# Substitutions in an antibody Fv designed against a Desulfobacterales protein

The starting design was an antibody Fv modelled against a Type I restriction enzyme R protein N-terminal domain-containing protein from Desulfobacterales.

Target sequence: MADEHHYVFGETEDFLTGEVLTDTHDERYRQKIARILVEEKGYAKEDVRPRLDLMAQAGENRRQLMVDFAVSVDGKTAMIIRYAPGSLITRHRPCIAAARLLEPYQVPFVVVTNGEDAQVLDVKTGKVIAEGLDSIPDKAALEELAGDAAFDPIDDKRREMESRIIYTYEAVGACNCDIC

Starting design: VH: QVQLTESGPGLVAPSQSLSITCTVSGFSLKKRGMHWVRQPPGKGLEWLVVIRRSGDKDYNSALKSRLSISKDNSKSQVFLKMNSLQTDDTAMYYCARGRNLAYWGQGTTLTVSS VL: DIELTQSPATLSVTPGDSVSLSCRASQSVSYDLHWYQQKSHESPRLLIKYASILESGIPSRFSGSGSGTDFTLSINSVETEDFGMYFCQQQKTGTYTFGGGTKLEIK

The predicted pose of the binder on its target:
């Protein structure tokens, strides 16, 4: 029996962009999250960028990580969101690394979510500051959080280290049968 | 550098109204929320009200009927008004900035006395 | 409104002692619990945010722990400049509440 998150139901239209996407369990959760952000949390669609690709590199080996959403306040990315099924804790370190690589500055907040639960992390310290889907910051709350946060630049040596960390988690953290 | 400076009347008679001003510098009120907090002599801290960057407001529920807050972004000023003063409103009044109250003014003393 | 109960009301210690101050919320505030120090004749100072995150410039002898309803501020090896009042604060619901405070005083 195939993993239910890989089952294909057909096609669906992305709520944020109108693009045609493959309709899977995982995509349904991503669309749920996108609707929550705009319809319940008060973000404009233009403040939410979906499906951002990062290239993680360890020496000559490369692996792609997808950031599911990047959320902007005052023209800066203040929060990124990573969806994945299962445990949230194992997503902390690679999502923190993604927040340090996506922009020329450290993005101050990360949300990790499986579509039923969520954790909000302070990227500077790696500590959880809120739990539950309902605690994902609305626009007003993120504006306040970002106002108190530093958007520190990340130098090239640090960026290389963070890229290696993402590569390790994406290459070896879960079984990849194509590589194994 | 961030500075917050409270100013007020110092002494007010009972049943009158308080009007105090927080003047800020080093940041924009368009981008930060501001709070008022008071401390009666020898007592603890009591949060009063917030005005958020959007202009949205939240109040201490016990005092809401007597409080109002406003701001003038162009003058970098936040205003607190409290009606129907009594002697137990005697306190140090502080303004503070941000969600986590990381910046505080030095405070201004209000005495409510006949 | 969420009530915060701090204990003890007063804590008398000798410099060099290690201490713990308690804050209990009447309902869960998750991690949205923050600690402030106020020395005599000074404005309050933020020490700890989100239960355990040390504010920039605060000495590492201060630490915080807990989530939900039970929170602790710890001072490892109290120094003479640490005497004063300590307040916990919550903002989970968008309105803010301070605890009644703990006075840390020299024995």
């Amino acid at each position: 029996m195939a993993d239910e998150h890989h089952y294909v139901f057909g096609e669906t239209e992305d709520f944020l962009t109108g693009e045609v996407l493959t309709d899977t369990h995982d995509e349904r959760y991503r669309q749920k999250i996108a609707r929550i952000l705009v319809e319940e949390k008060g973000y404009a669609k233009e403040d939410v960028r979906p499906r951002l690709d990062l290239m993680a590199q360890a020496g000559e080996n490369r692996r792609q990580l997808m950031v599911d959403f990047a959320v902007s306040v005052d023209g800066k990315t203040a929060m990124i969101i990573r969806y994945a099924p299962g445990s949230l804790i194992t997503r902390h370190r690679p999502c923190i690394a993604a927040a340090r690589l996506l922009e020329p500055y450290q993005v101050p907040f990360v949300v990790v979510t499986n579509g039923e639960d969520a954790q909000v992390l302070d990227v500077k310290t790696g500590k959880v500051i809120a739990e539950g889907l309902d605690s994902i910051p609305d626009k007003a709350a993120l504006e306040e959080l970002a106002g108190d946060a530093a958007f520190d630049p990340i130098d090239d040596k640090r960026r290389e280290m963070e890229s290696r960390i993402i590569y390790t988690y994406e290459a070896v953290g879960a079984c990849n049968c194509d590589i194994c | 550098q961030v500075q917050l400076t409270e100013s007020g009347p110092g002494l007010v008679a009972p049943s009158q109204s308080l009007s105090i001003t927080c003047t800020v510098s080093g940041f924009s009120l368009k981008k930060r929320g501001m709070h008022w907090v008071r401390q009666p002599p020898g007592k603890g801290l009591e949060w009063l009200v917030v005005i958020r960057r959007s202009g949205d407001k939240d109040y201490n529920s016990a005092l809401k009927s007597r409080l109002s807050i406003s701001k003038d972004n162009s003058k970098s000023q936040v205003f607190l008004k409290m009606n129907s003063l009594q002697t137990d409103d005697t306190a140090m009044y502080y303004c503070a900035r941000g969600r986590n109250l990381a910046y505080w003014g030095q405070g201004t003393t209000l005495t409510v006395s006949s | 409104d969420i009530e915060l109960t701090q204990s003890p009301a007063t804590l008398s210690v000798t410099p060099g002692d290690s201490v713990s101050l308690s804050c209990r919320a009447s309902q869960s505030v998750s991690y949205d619990l923050h600690w402030y120090q106020q020395k005599s004749h000074e404005s309050p100072r933020l020490l700890i945010k989100y239960a355990s995150i040390l504010e920039s410039g605060i000495p590492s002898r201060f630490s915080g722990s807990g989530s939900g309803t039970d929170f602790t501020l710890s001072i490892n090896s109290v120094e003479t400049e640490d005497f004063g009042m300590y307040f916990c604060q919550q903002q989970k619901t968008g309105t803010y509440t301070f605890g009644g405070g703990t006075k840390l005083e020299i024995k």

Residues are numbered sequentially along each chain. The heavy chain faced an acidic, mostly helical patch. Heavy Arg52 formed a salt bridge with target Glu144, and heavy Arg53 paired with target Asp74 and Glu143. Heavy Arg32 met target Gly147, heavy Arg99 lay against target Glu144 and Leu145, and the backbones of heavy Arg99 and Asn100 hydrogen-bonded to target Asp148.

The light chain covered a strand running from target Lys127 to Glu131, using light Tyr31, Tyr50, Ser52 and Ile53. All structures and binding effects described here were computed with a model, not measured.

## Light Ser30Asn

Light Ser30Asn, in CDR-L1, was predicted to bind better and became the parent, the design on which further variants were built. Serine had only grazed target Ala130 and Glu131. Asparagine rested against Ala130 and hydrogen-bonded to the Glu131 backbone, while light Tyr31 also gained contact with target Ala130. The longer amide side chain probably reached a strand that serine fell just short of.

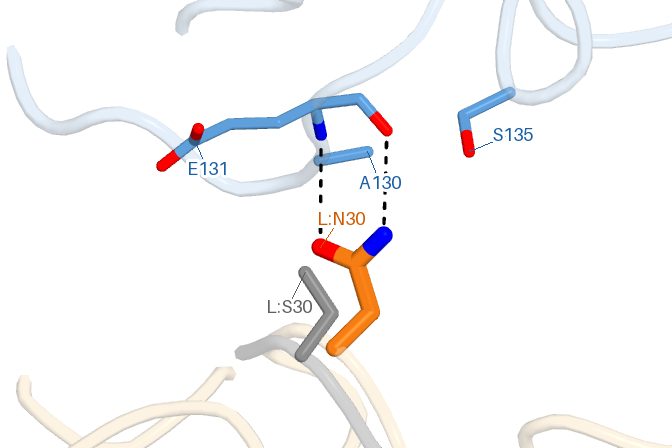
Light Ser30Asn, with the old side chain in gray, the new one in orange and target Ala130, Glu131 and Ser135 in blue. Throughout, dashed lines are the polar contacts of just the one model drawn; the text follows the consensus of the predictions, so the two can differ.

## Heavy Arg52Tyr

Heavy Arg52Tyr, in CDR-H2, ranked far worse than the parent. The salt bridge to target Glu144 gave way to a marginal contact. A neutral phenol cannot balance a carboxylate's charge, which likely explained the loss.

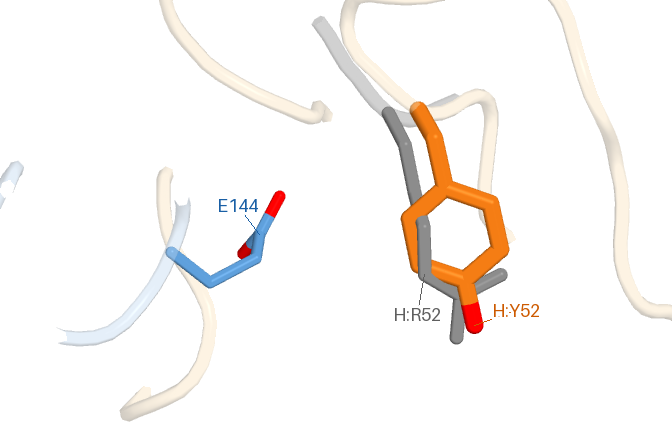
Heavy Arg52Tyr beside target Glu144.

## Heavy Lys31Asp

The charge reversal heavy Lys31Asp, in CDR-H1, was predicted to be tolerated, ranking about level with the parent, and was not kept. Lysine had only brushed target Asp74, and aspartate made no lasting contact. In this parent there was apparently little to lose.

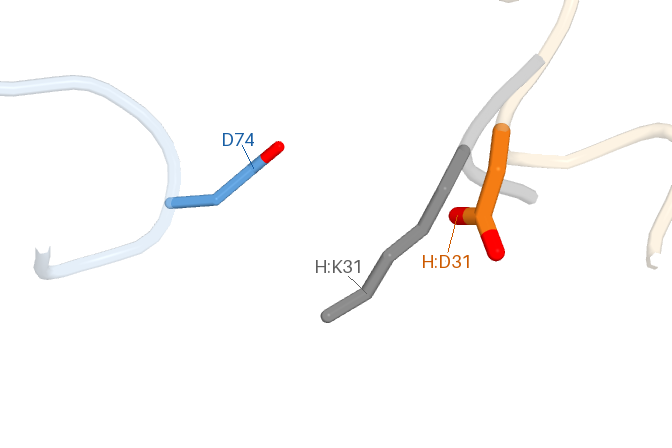
Heavy Lys31Asp with target Asp74.

## Light Asn30Arg

The calculation strongly disfavored light Asn30Arg. Asparagine had fitted against target Ala130 and the Glu131 backbone, whereas the variant could not be placed reliably on the target. Arginine may have been too long for that close approach, despite the acidic residues nearby.

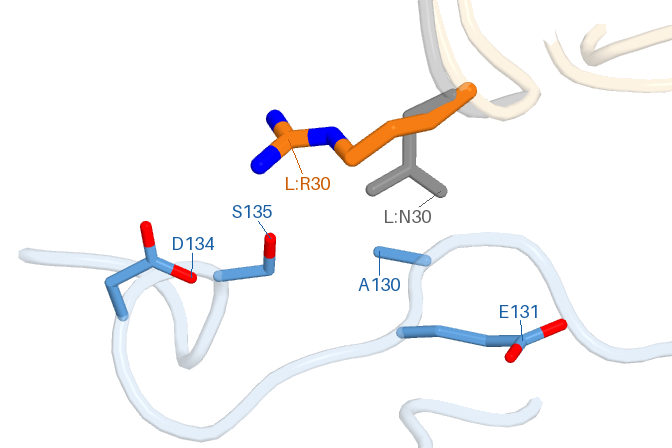
Light Asn30Arg superposed on the parent's pose, with target Ala130, Glu131, Asp134 and Ser135.

## Light Tyr31Arg

Light Tyr31Arg, in CDR-L1, had a large negative predicted effect. Tyrosine had spread across target Val128, Ile129, Ala130 and Glu131 and hydrogen-bonded to the last of these. The variant's placement was uncertain, but a flexible, charged chain was presumably a poor replacement for a flat ring on this partly nonpolar surface.

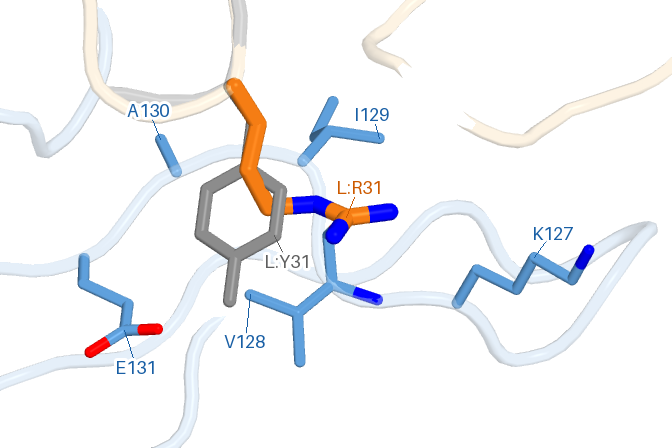
Light Tyr31Arg overlaid on the parent's pose, along target Lys127 to Glu131.

## Heavy Asn100Phe

Heavy Asn100Phe, in CDR-H3, left the ranking essentially unchanged and was not carried forward. The parent's asparagine made only glancing contact with target Asp148, while phenylalanine settled against target Leu145. The ring suited a leucine chemically, yet that contact brought no clear predicted gain.

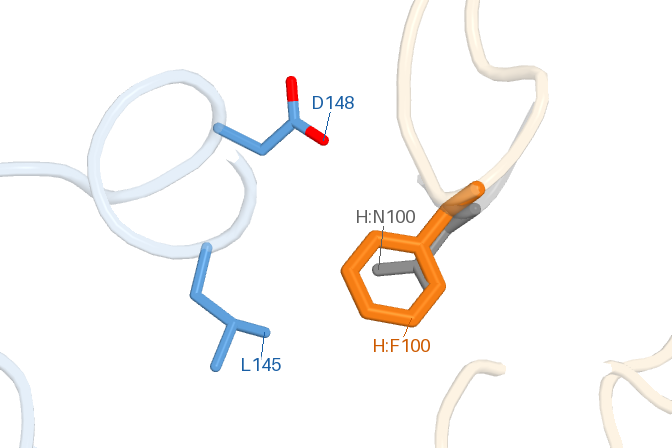
Heavy Asn100Phe with target Leu145 and Asp148.

## Light Tyr96Arg

Light Tyr96Arg, in CDR-L3, was predicted to be advantageous and joined light Ser30Asn in the parent. Tyrosine had made no persistent target contact, and arginine only just reached target Glu144. So faint a contact did not explain the gain by itself, although extra positive charge near the acidic helix may have helped at a distance.

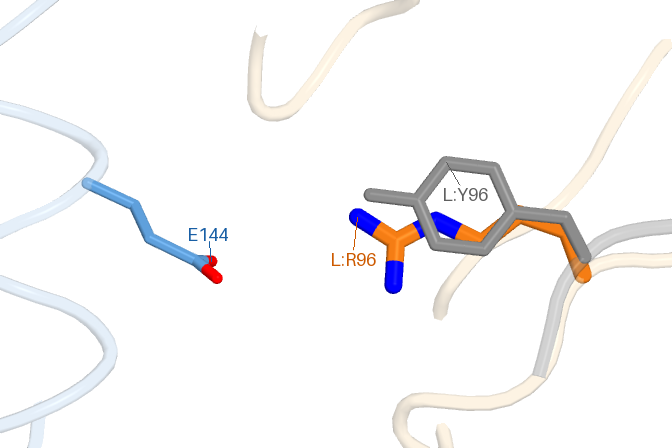
Light Tyr96Arg with target Glu144.

## Light Ser52Asp

With light Ser52Asp, in CDR-L2, the design ranked far below the new parent. The serine backbone had hydrogen-bonded to target Lys127. The variant docked differently, with the aspartate backbone bonding to target Arg28 and its side chain pairing with target Lys32. The new salt bridge thus belonged to another, apparently poorer, arrangement of the complex.

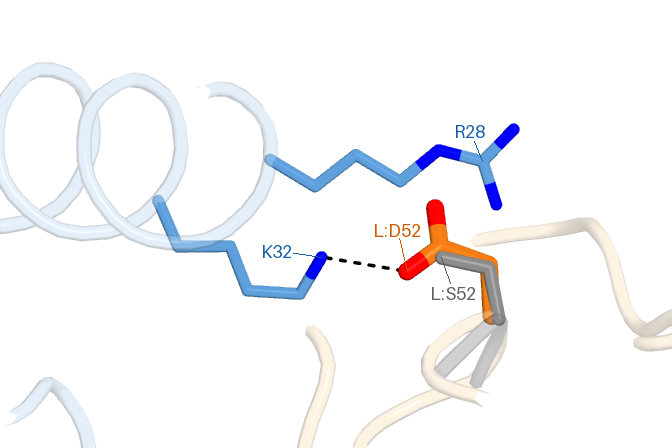
Light Ser52Asp with target Arg28 and Lys32, the parent superposed on the variant's pose.

## Heavy Arg32His

The predicted effect of heavy Arg32His, in CDR-H1, was neutral, and the parent was retained. Histidine stayed against target Gly147 but lost arginine's hydrogen bond to that backbone, while light Tyr50 gained contact with target Leu145. Either the bond mattered little or the new contact offset its loss.

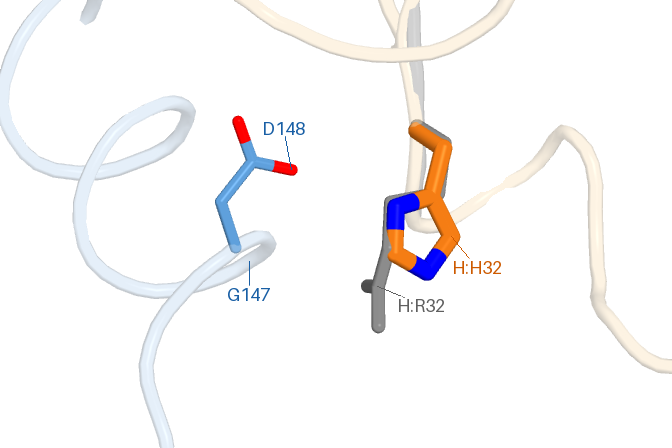
Heavy Arg32His with target Gly147 and Asp148.

## Heavy Arg52Trp

Heavy Arg52Trp was predicted to bind much worse. Tryptophan lay against target Glu144 in place of the salt bridge. Heavy Arg99 also lost its packing and salt bridge with that glutamate, and heavy Lys31 lost the salt bridge it made to target Asp74 in this parent.

New salt bridges from heavy Arg32 and Arg97 to target Asp148, and a hydrogen bond from the heavy Gly33 backbone to target Glu144, did not compensate. Together with the tyrosine variant, this suggested that heavy position 52 needed positive charge more than aromatic surface.

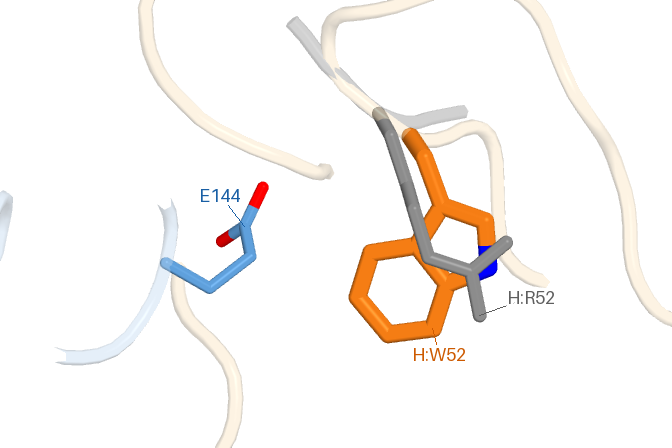
Heavy Arg52Trp beside target Glu144.

## Heavy Arg99Tyr

In CDR-H3, heavy Arg99Tyr was predicted to be highly damaging. Tyrosine preserved the packing against target Glu144 and Leu145 and the backbone hydrogen bond to target Asp148, and heavy Arg52 gained packing against target Glu144. What disappeared was this position's salt bridge to Glu144, making charge the likely cause.

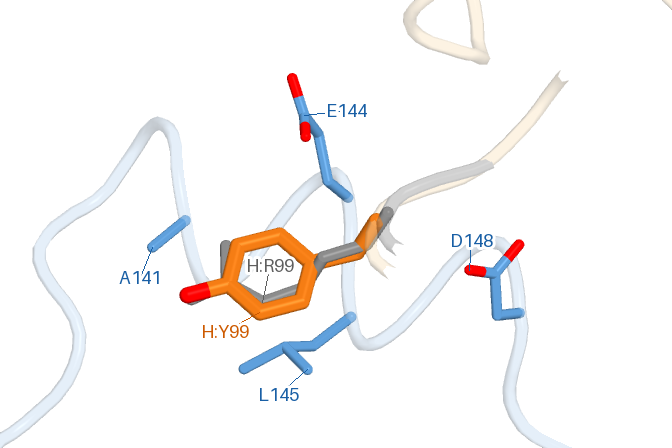
Heavy Arg99Tyr with target Ala141, Glu144, Leu145 and Asp148.

## Light Ser52Ala

Light Ser52Ala was heavily disfavored by the calculation. No dependable binding geometry emerged. The parent's hydrogen bond to target Lys127 used the serine backbone, which alanine shares, so that contact did not explain the result. The hydroxyl may have mattered, since it bonded to Lys127 in the starting design and both alanine and aspartate removed it.

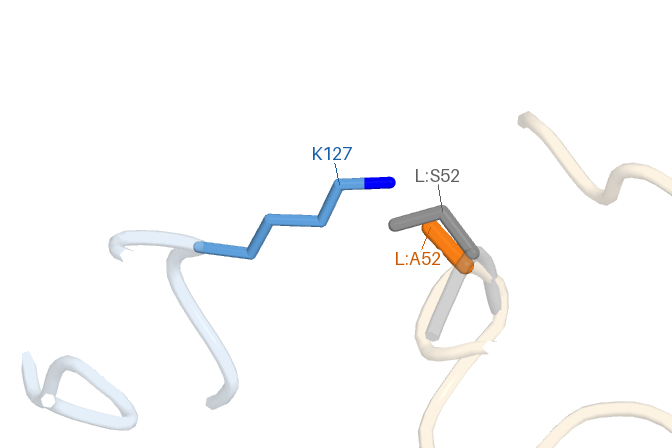
Light Ser52Ala placed on the parent's pose, with target Lys127.

## Heavy Arg53Gln

Heavy Arg53Gln, in CDR-H2, ranked much worse. Glutamine still lay against target Glu143 and hydrogen-bonded to its backbone, but the salt bridges to target Asp74 and Glu143 were gone. Heavy Lys31 also lost its pairing with target Asp74, although light Arg96 gained one with target Glu144. A neutral amide apparently could not replace a cation shared between these carboxylates.

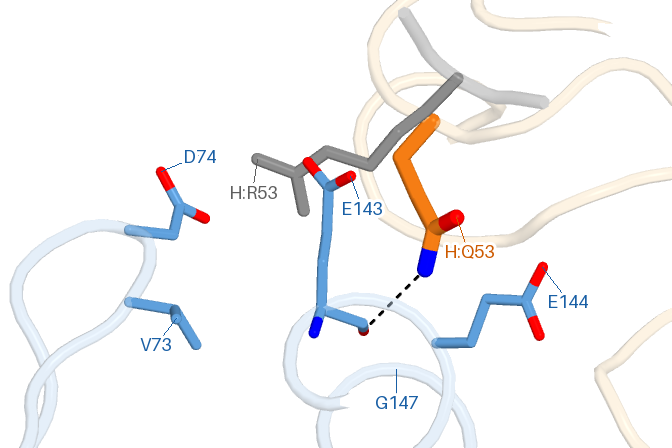
Heavy Arg53Gln with target Val73, Asp74, Glu143, Glu144 and Gly147.

## Heavy Asn100Arg

For heavy Asn100Arg, the predicted effect was strongly negative. Asparagine had scarcely met target Asp148, and the variant had no trustworthy placement, so the contacts gave no explanation. Because phenylalanine had been tolerated in an earlier parent, bulk alone seemed an unlikely cause. Another charge beside heavy Arg99 may have unsettled the loop.

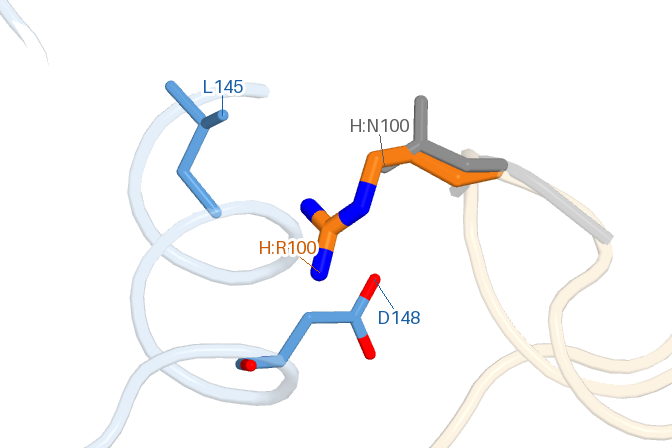
Heavy Asn100Arg superposed on the parent's pose, with target Leu145 and Asp148.

## Heavy Arg99Asn

The heavy Arg99Asn variant was predicted to bind far worse. Arginine had engaged target Glu144, Leu145 and Asp148, and without it the model settled on no clear arrangement. Asparagine is shorter and, like tyrosine, uncharged, which again pointed to the salt bridge with Glu144.

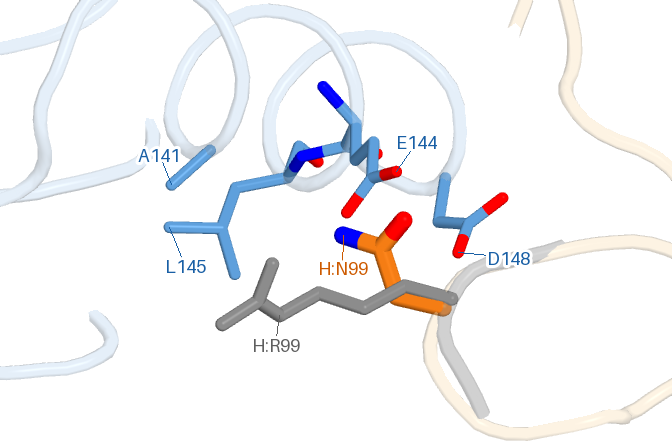
Heavy Arg99Asn overlaid on the parent's pose, with target Ala141, Glu144, Leu145 and Asp148.

## Light Tyr31Ile

Light Tyr31Ile ranked far behind the parent. Its position on the target was too uncertain to assign contacts. Isoleucine is nonpolar but lacks the ring that covered target Val128 to Glu131 and the hydroxyl that bonded to Glu131. Taken with the arginine variant, this suggested that neither hydrophobicity nor hydrogen-bonding ability alone was enough.

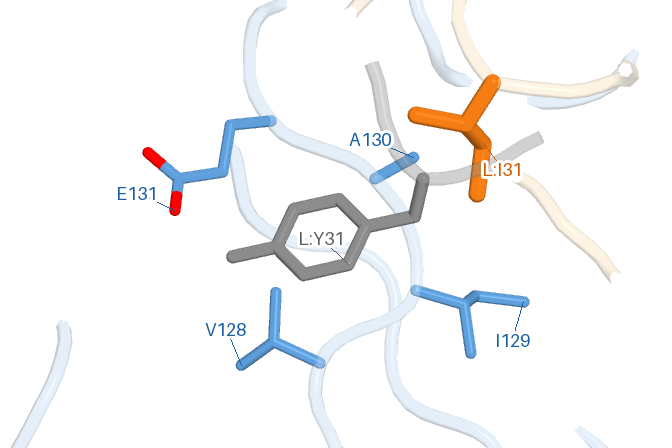
Light Tyr31Ile with target Val128, Ile129, Ala130 and Glu131.

## Light Ser30Asn with light Tyr96Arg

The best design carried light Ser30Asn and light Tyr96Arg, with the heavy chain unchanged. It ranked far better than the start, and its interface was predicted with confidence. In this complex, light Asn30 hydrogen-bonded to target Ser135 as well as to the target Glu131 backbone.

Final design: VH: QVQLTESGPGLVAPSQSLSITCTVSGFSLKKRGMHWVRQPPGKGLEWLVVIRRSGDKDYNSALKSRLSISKDNSKSQVFLKMNSLQTDDTAMYYCARGRNLAYWGQGTTLTVSS VL: DIELTQSPATLSVTPGDSVSLSCRASQSVNYDLHWYQQKSHESPRLLIKYASILESGIPSRFSGSGSGTDFTLSINSVETEDFGMYFCQQQKTGTRTFGGGTKLEIK

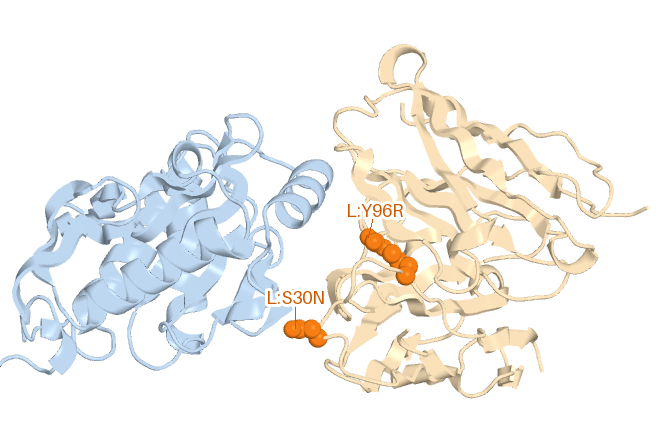
The final complex, with the target in pale blue, the binder in pale orange and the side chains from light Ser30Asn and Tyr96Arg as orange spheres.

## What the target asked of a binder

At the acidic patch, the predictions favored arginine at heavy positions 52 and 99 for target Glu144, and at heavy position 53 for target Asp74 and Glu143. Every neutral replacement tried there ranked far worse, even when packing survived. A further arginine was favored at light position 96.

Along the target strand, they favored tyrosine's ring and hydroxyl at light position 31, a compact asparagine amide at light position 30, and serine at light position 52. Heavy positions 31, 32 and 100 allowed some freedom, tolerating aspartate, histidine and phenylalanine, respectively.

The predictions argued against removing the central salt bridges, replacing light Tyr31 or Ser52, or adding positive charge indiscriminately. Although the site was acidic, arginine was strongly disfavored at light positions 30 and 31 and at heavy position 100.